# Nanobody mutations against a clostridial anti-sigma factor antagonist

The target is an anti-sigma factor antagonist from Clostridia.

Target sequence: MVKLEEQEKELTAFLSGDIDHHTAKEIREAIDLKAEQCRPEQLILDFKDVTFMDSSGIGLVMGRYKLMKELGGSVTVVHVSAHIRKVMILAGLDKLAVIQK

Starting nanobody, numbered sequentially like the target: EVQLVESGGGLVQPGGSLRLSCAASGYTEQMMFEGWYRQAPGKGREFVAAIFLDGFYNYADSVKGRFTISRDNSKNTVYLQMNSLRAEDTAVYYCAAGDGGPNGGGYWGQGTQVTVSS

Backbone model:
Amino acid sequence: MVKLEEQEKELTAFLSGDIDHHTAKEIREAIDLKAEQCRPEQLILDFKDVTFMDSSGIGLVMGRYKLMKELGGSVTVVHVSAHIRKVMILAGLDKLAVIQK
Amino acid sequence: EVQLVESGGGLVQPGGSLRLSCAASGYTEQMMFEGWYRQAPGKGREFVAAIFLDGFYNYADSVKGRFTISRDNSKNTVYLQMNSLRAEDTAVYYCAAGDGGPNGGGYWGQGTQVTVSS
């Protein structure tokens, strides 16, 4: 699931539950629609309440990087678990987005 | 247990090509990506390329257009095709993999030496 919160030039996507092949489509579509409407300078992807993530979660980050680059903004990833953060860094995502604790 | 075994390294002249292979065993359903890192003498490990099970891929800027990562699912093998090799590509190349499980993390191969020298 995803909940969106807009603050001036910042859009926060609060992700929750499982992120997998079955759930990722609705999540990305909701984020993309809102980001195109409000054209934020920064998109924050918040993983605090994510309980499971497969490679679809990586795809969400990569796809949102591509979208935000087109909009002239950036992506920040927050509240990922320590091991997921390591996986994201190993996959080179720290070259595309800011990855915080 | 995930095990990664690299092969295909060697000595090659500048402008030449090599194809690295990474054979994986013990693969889990939670595997998120496989990829390549390299480590030149006196430097830390540097990201080279990653391929994700969903078909996404990522390359370091220094290798874009010269290196291609691919996967053969029938052999559980990931390849790195390295073209237009330069002296600065000289390094030990490591296969890497990561899974999304709560106890997962990075898995590494033993490394294969690539030397680009005239």

All structures and effects described here are unverified predictions from a structural model, not measurements.

## Phenylalanine 52 to leucine, glycine 101 to serine

The first mutant changes binder Phe52 in CDR2 and Gly101 in CDR3. The starting design has no reliable placement on the target, so neither has assignable contacts. Predicted binding suffers, and the starting design remains the parent. The mutant also lacks a reliable placement, leaving the decline unexplained.

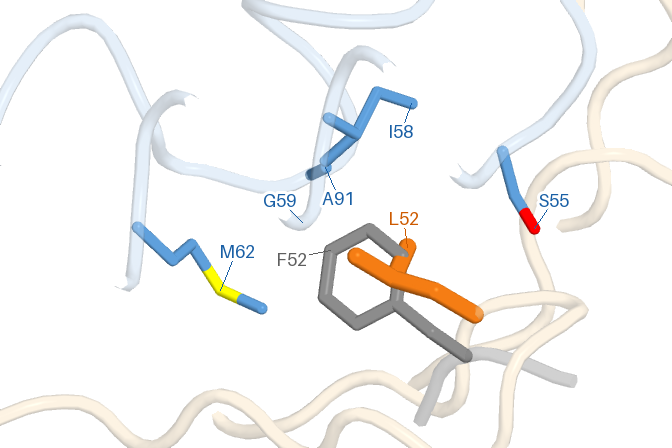
Phenylalanine 52 to leucine near target Ile58, Met62 and Ala91, with the old side chain gray, the new one orange and target residues blue. These views use one predicted model apiece and draw its polar contacts as dashes; the description keeps to bonds found in a majority of the models.

## Phenylalanine 33 to isoleucine, aspartate 99 to glycine, glycine 106 to aspartate

Binder Phe33 lies in CDR1 and Asp99 and Gly106 in CDR3, all without known partners. With these mutations, the binder is predicted to bind more tightly and becomes the parent. A defined complex emerges: Ile33 packs against target Leu90 and Ala91, Gly99 grazes Val87, and Asp106 grazes Lys86 and Leu90. Isoleucine plausibly suits this nonpolar helical surface, and the acid now lies near a lysine, but the contributions cannot be separated.

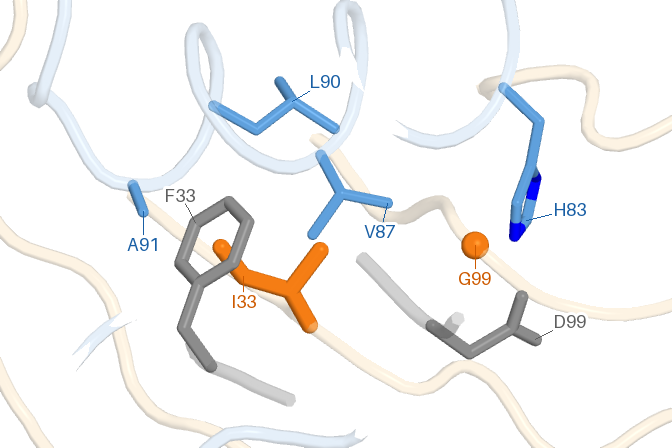
Phenylalanine 33 to isoleucine and aspartate 99 to glycine, with target His83, Val87, Leu90 and Ala91.

## Methionine 32 to valine, isoleucine 33 to methionine

In CDR1, Met32 rests against target Asp54, and Ile33 against Leu90 and Ala91. The mutant is expected to rank far below the parent as a binder and is dropped. No dependable binding geometry remains. Valine may be too short at 32, or methionine too flexible at 33.

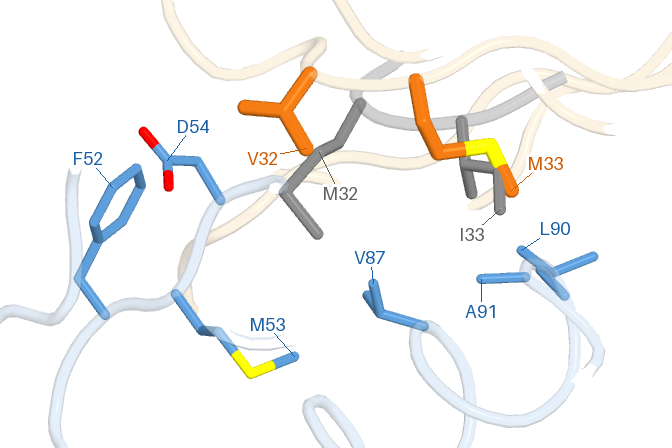
Methionine 32 to valine and isoleucine 33 to methionine, with target Asp54, Val87, Leu90 and Ala91.

## Glycine 98 to serine, glycine 104 to serine

In CDR3, Gly98 brushes target Leu90, while Gly104 brushes His83 and Lys86. All told, the mutant binds more strongly in the model and becomes the parent. The serines only skim target Leu90 and Lys86, respectively, but binder Pro102 now packs against target His83. Replacing two glycines may steady this flexible loop.

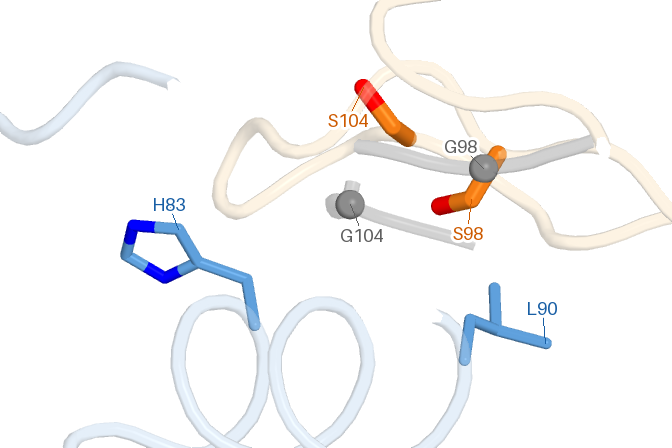
Glycines 98 and 104 to serine, with target His83 and Leu90.

## Glycine 100 to asparagine, glycine 101 to serine

Both CDR3 glycines lightly touch target His83, and Gly100 also reaches Val87. Predicted binding is tentatively unchanged, and the parent is kept. Asn100 grazes target Phe52 and His83, and Ser101 makes a backbone hydrogen bond to His83. Binder Pro102 loses its packing there, which may offset the new bond.

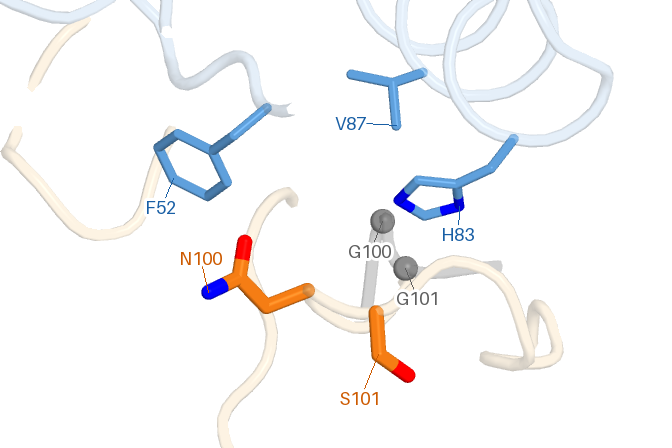
Glycine 100 to asparagine and glycine 101 to serine, with target Phe52, His83 and Val87.

## Glycine 100 to histidine, proline 102 to arginine

Binder Gly100 skims target His83 and Val87, while Pro102 packs against His83. Computed affinity is diminished relative to the parent, which stays. His100 lies against target Phe52 and Asp54, but Arg102 finds no lasting partner. Losing proline's rigidity and contact may outweigh the added packing.

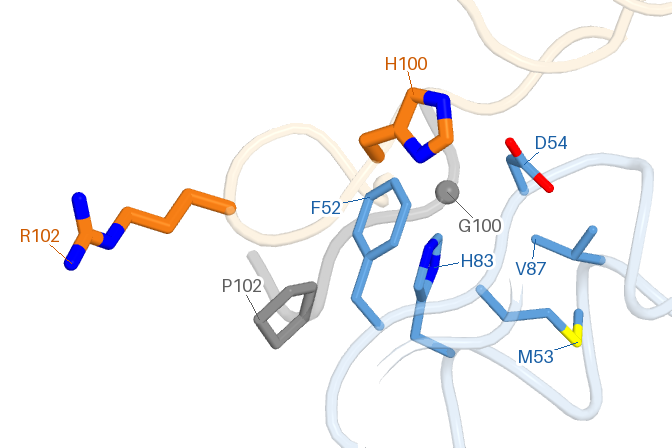
Glycine 100 to histidine and proline 102 to arginine, with target Phe52, Asp54 and His83.

## Glycine 100 to asparagine, serine 104 to arginine

Binder Gly100 has marginal contact with target His83 and Val87, as Ser104 does with Lys86. Predicted binding suffers, and the mutant is set aside. Asn100 grazes target His83, and Arg104 packs against it while binder Pro102 ceases to. Asn100 also appeared in a neutral mutant, so suspicion falls on arginine, whose positive charge may be unwelcome near target Lys86.

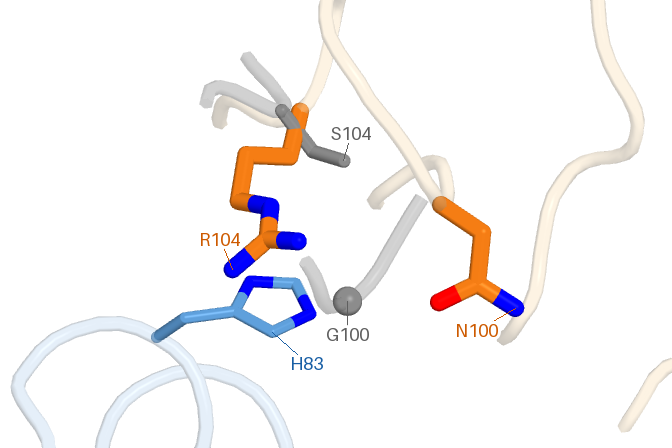
Glycine 100 to asparagine and serine 104 to arginine near target His83, with the parent overlaid on the mutant's pose.

## Isoleucine 33 to phenylalanine, aspartate 106 to glutamate

Binder Ile33 sits against target Leu90 and Ala91, and Asp106 just reaches Lys86. With these mutations, the binder appears in the model to bind far less tightly, and neither is kept.

The binder shifts, putting Phe33 on target Val87 and Leu90. Glu106 forms a salt bridge with target Lys86 and packs against Leu90, while binder Met32 gains target Ser55 and Gly101 gains a backbone hydrogen bond to His83. However, binder Met32 and Phe52 lose target Val87, and framework Phe47 loses Leu90. The bulky ring may disturb nonpolar packing that the new polar contacts cannot replace.

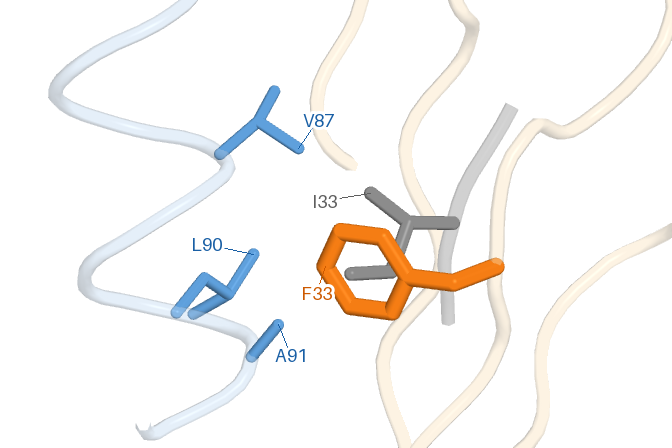
Isoleucine 33 to phenylalanine, with target Val87, Leu90 and Ala91.

## Isoleucine 33 to tyrosine, glycine 100 to serine

Binder Ile33 covers target Leu90 and Ala91, while Gly100 brushes His83 and Val87. The mutant is predicted to rank far below the parent as a binder and is discarded. Its position on the target is uncertain. As with phenylalanine, a ring at 33 may be too large, although Ser100 could contribute.

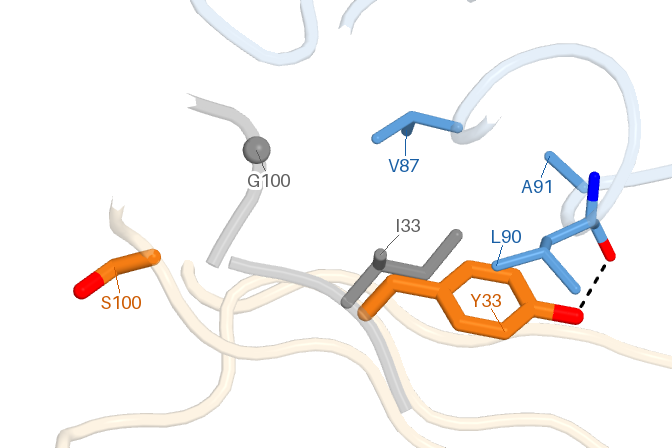
Isoleucine 33 to tyrosine and glycine 100 to serine, with target Val87, Leu90 and Ala91.

## Isoleucine 33 to threonine, glycine 101 to proline

Binder Ile33 contacts target Leu90 and Ala91, and Gly101 grazes His83. Overall, the mutant binds far more weakly in the model, so the parent stands. No reliable complex emerges. Threonine keeps isoleucine's branching but offers a hydroxyl to a nonpolar patch, and proline may distort CDR3.

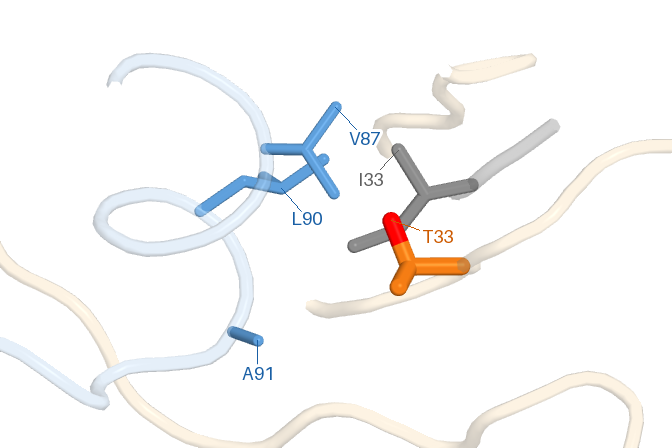
Isoleucine 33 to threonine, with target Val87, Leu90 and Ala91.

## Methionine 32 to phenylalanine, phenylalanine 52 to histidine

Binder Met32 lies against target Asp54 and Val87, while binder Phe52 spans Ser55, Ile58, Val87 and Ala91. Predicted binding is sharply reduced, and the mutant is dropped. It cannot be placed with confidence. A polar histidine probably suits this largely hydrophobic site poorly, though the pairing obscures each mutation's effect.

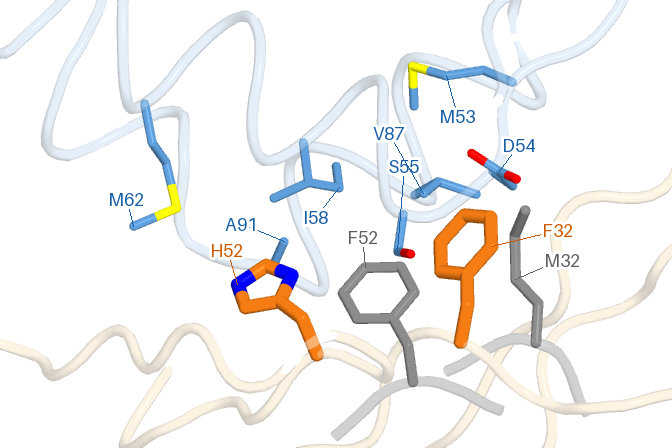
Methionine 32 to phenylalanine and phenylalanine 52 to histidine, with target Asp54, Ile58, Val87 and Ala91.

## Alanine 50 to asparagine, serine 98 to threonine, glycine 101 to alanine

Ala50 in CDR2 skims target Leu90 and Ala91, while in CDR3 Ser98 skims Leu90 and Gly101 skims His83. Computed affinity falls far below that of the parent, which is retained. The binding geometry becomes uncertain. A larger, polar residue at 50 may crowd the nonpolar surface, but any of the mutations could be responsible.

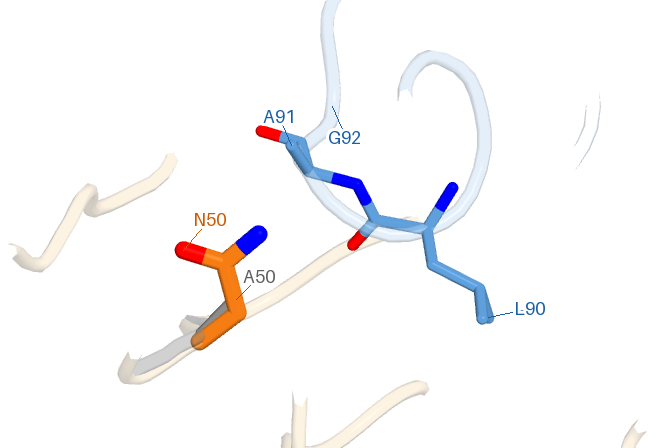
Alanine 50 to asparagine near target Leu90, Ala91 and Gly92, with the mutant overlaid on the parent's pose.

## Proline 102 to glutamate, serine 104 to tyrosine

Binder Pro102 rests on target His83, and Ser104 brushes Lys86. Predicted binding suffers, leaving the parent in place. Glu102 makes no persistent contact, and Tyr104 only grazes target His83. Both charges have now appeared at 102 in poorer mutants, suggesting that proline helps shape the loop.

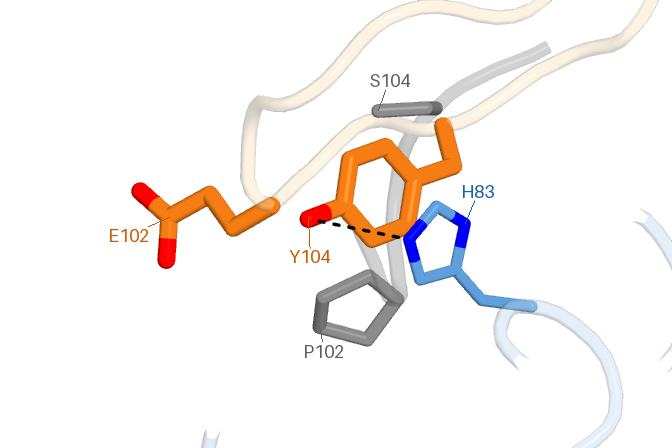
Proline 102 to glutamate and serine 104 to tyrosine near target His83, with the parent overlaid on the mutant's pose.

## Phenylalanine 52 to tyrosine, aspartate 54 to asparagine

Binder Phe52 packs against target Ser55, Ile58, Val87 and Ala91. Its CDR2 neighbor Asp54 hydrogen-bonds to target Ser55 but lies near the like-charged target Asp54. With these mutations, the binder is expected to bind far less tightly and is not carried forward. It has no dependable placement. Asparagine should relieve the repulsion, but tyrosine's hydroxyl may not fit, or the bond to target Ser55 may weaken.

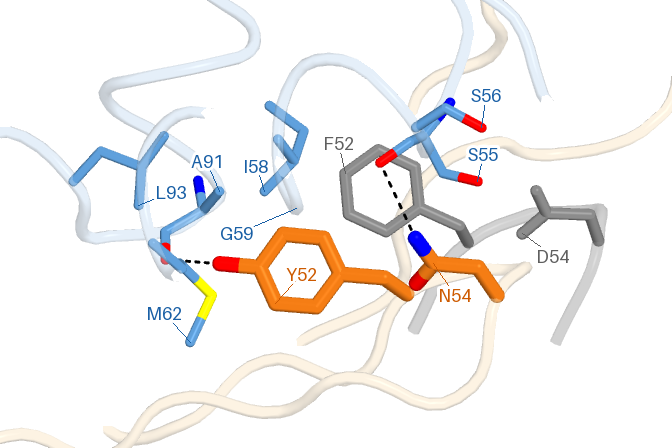
Phenylalanine 52 to tyrosine and aspartate 54 to asparagine, with target Ser55, Ile58 and Ala91.

## Phenylalanine 52 to glutamine, glycine 100 to valine

Binder Phe52 bridges target Ser55 and Ile58 to Val87 and Ala91, while Gly100 grazes His83 and Val87. The mutant's predicted binding ranks far below the parent's, and it is discarded. No trustworthy complex results. Glutamine, like histidine and tyrosine, adds polarity at 52, a plausible shared cause.

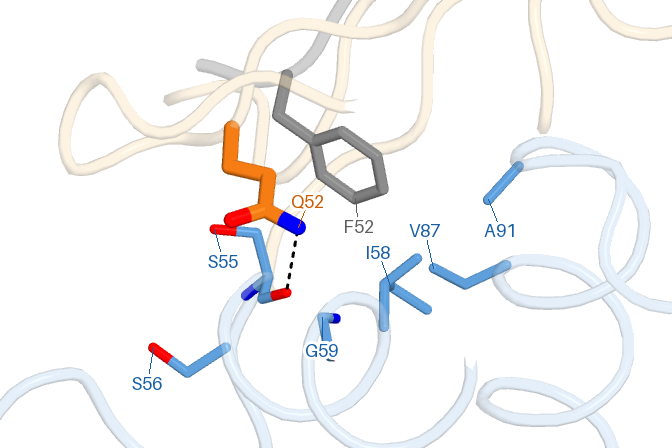
Phenylalanine 52 to glutamine, with target Ser55, Ile58, Val87 and Ala91.

## Methionine 32 to asparagine, glycine 100 to isoleucine

Binder Met32 packs against target Asp54 and Val87, and Gly100 skims His83 and Val87. All told, the mutant binds more weakly in the model and is dropped. Ile100 and Gly101 gain backbone hydrogen bonds to target His83, but Asn32 only brushes Val87. The shorter, polar side chain probably gives up useful packing.

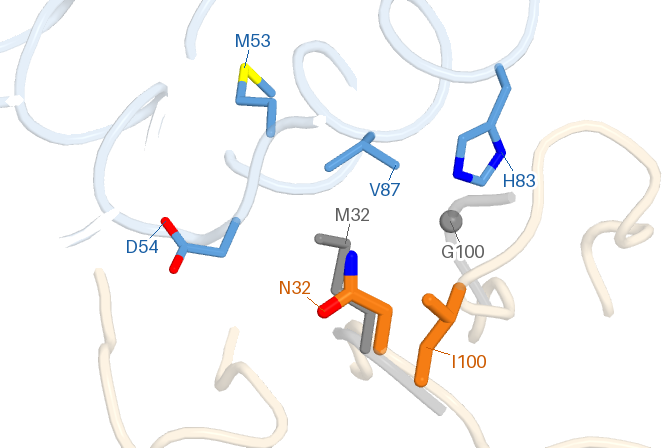
Methionine 32 to asparagine and glycine 100 to isoleucine, with target Asp54, His83 and Val87.

## Isoleucine 33 to valine, phenylalanine 52 to tyrosine, phenylalanine 56 to leucine

Binder Ile33 covers target Leu90 and Ala91, and Phe52 covers Ser55, Ile58, Val87 and Ala91. Phe56 in CDR2 lies along target Ser55, Ile58, Gly59 and Met62. Predicted binding is greatly reduced, and the parent stays. The mutant's placement is unresolved. Two hydrophobic side chains shrink and a third gains a hydroxyl, any of which could loosen the fit.

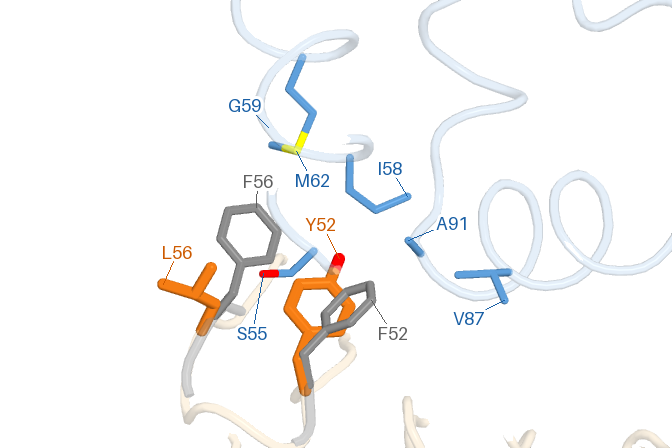
Phenylalanine 52 to tyrosine and phenylalanine 56 to leucine near target Ser55, Ile58 and Met62, with the mutant overlaid on the parent's pose.

## Serine 98 to leucine, glycine 101 to arginine

Binder Ser98 makes only glancing contact with target Leu90, as Gly101 does with His83. Computed affinity improves, and this mutant becomes the parent. Leu98 packs against target His83, Lys86, Val87 and Leu90. Arg101 and Gly99 form backbone hydrogen bonds to target His83, while Pro102 loses its packing there. Leucine plausibly fills space along the helix that serine left open, although its effect is not isolated.

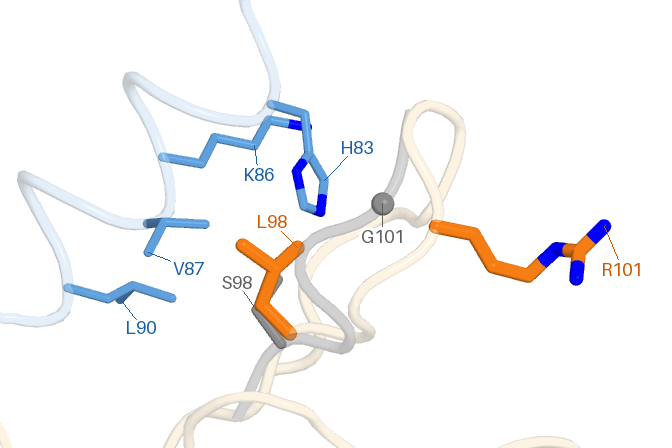
Serine 98 to leucine and glycine 101 to arginine, with target His83, Lys86, Val87 and Leu90.

## Methionine 32 to phenylalanine, glycine 105 to glutamine

Binder Met32 rests against target Asp54 and Val87, and Gly105 in CDR3 brushes Lys86. Predicted binding improves, and both mutations are kept. Phe32 retains methionine's partners, perhaps covering them with a more rigid surface. Gln105 has no stable target contact, so any benefit from it is likely indirect. This result suggests that His52 caused the earlier loss involving Phe32, though the parents differ.

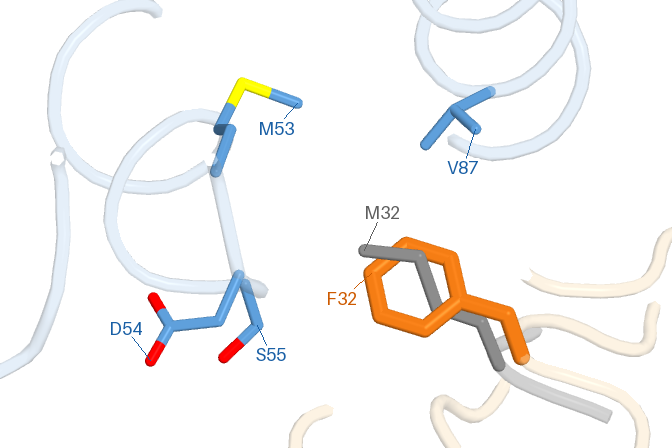
Methionine 32 to phenylalanine, with target Met53, Asp54, Ser55 and Val87.

## Final design and target preferences

The last mutant is the best overall, with a confidently modelled interface and far better predicted binding than the start. It carries Phe32, Ile33, Leu98, Gly99, Arg101, Ser104, Gln105 and Asp106.

Final sequence: EVQLVESGGGLVQPGGSLRLSCAASGYTEQMFIEGWYRQAPGKGREFVAAIFLDGFYNYADSVKGRFTISRDNSKNTVYLQMNSLRAEDTAVYYCAALGGRPNSQDYWGQGTQVTVSS

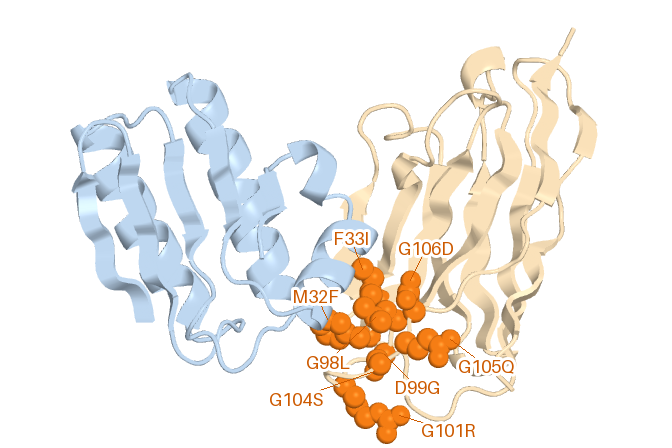
The final complex, with the target pale blue, the binder pale orange and side chains that differ from the start as orange spheres.

The predictions favor closely fitted hydrophobic side chains over the target's helices. Binder Ile33 covers target Leu90 and Ala91, Leu98 covers the surface from His83 to Leu90, and Phe32 covers Asp54 and Val87. Binder Phe52 and Phe56 share target Ser55 and Ile58, reaching Val87 and Met62, respectively. Framework Tyr37, Phe47 and Trp108 also pack against target Leu90.

Polar contacts complete the modelled interface. Binder Asp106 forms a salt bridge with target Lys86, and Gly99 and Arg101 make backbone hydrogen bonds to His83. Binder Asp54 hydrogen-bonds to target Ser55, while Tyr37 and Asn58 bond to the target backbone at Leu90 and Ala91.

Although no mutation is tested alone, the predictions argue against replacing binder Ile33, adding polarity at 52, shortening 32, or placing charge at 102 or bulk at 104. They also disfavor trading hydrophobic packing for extra hydrogen bonds or salt bridges.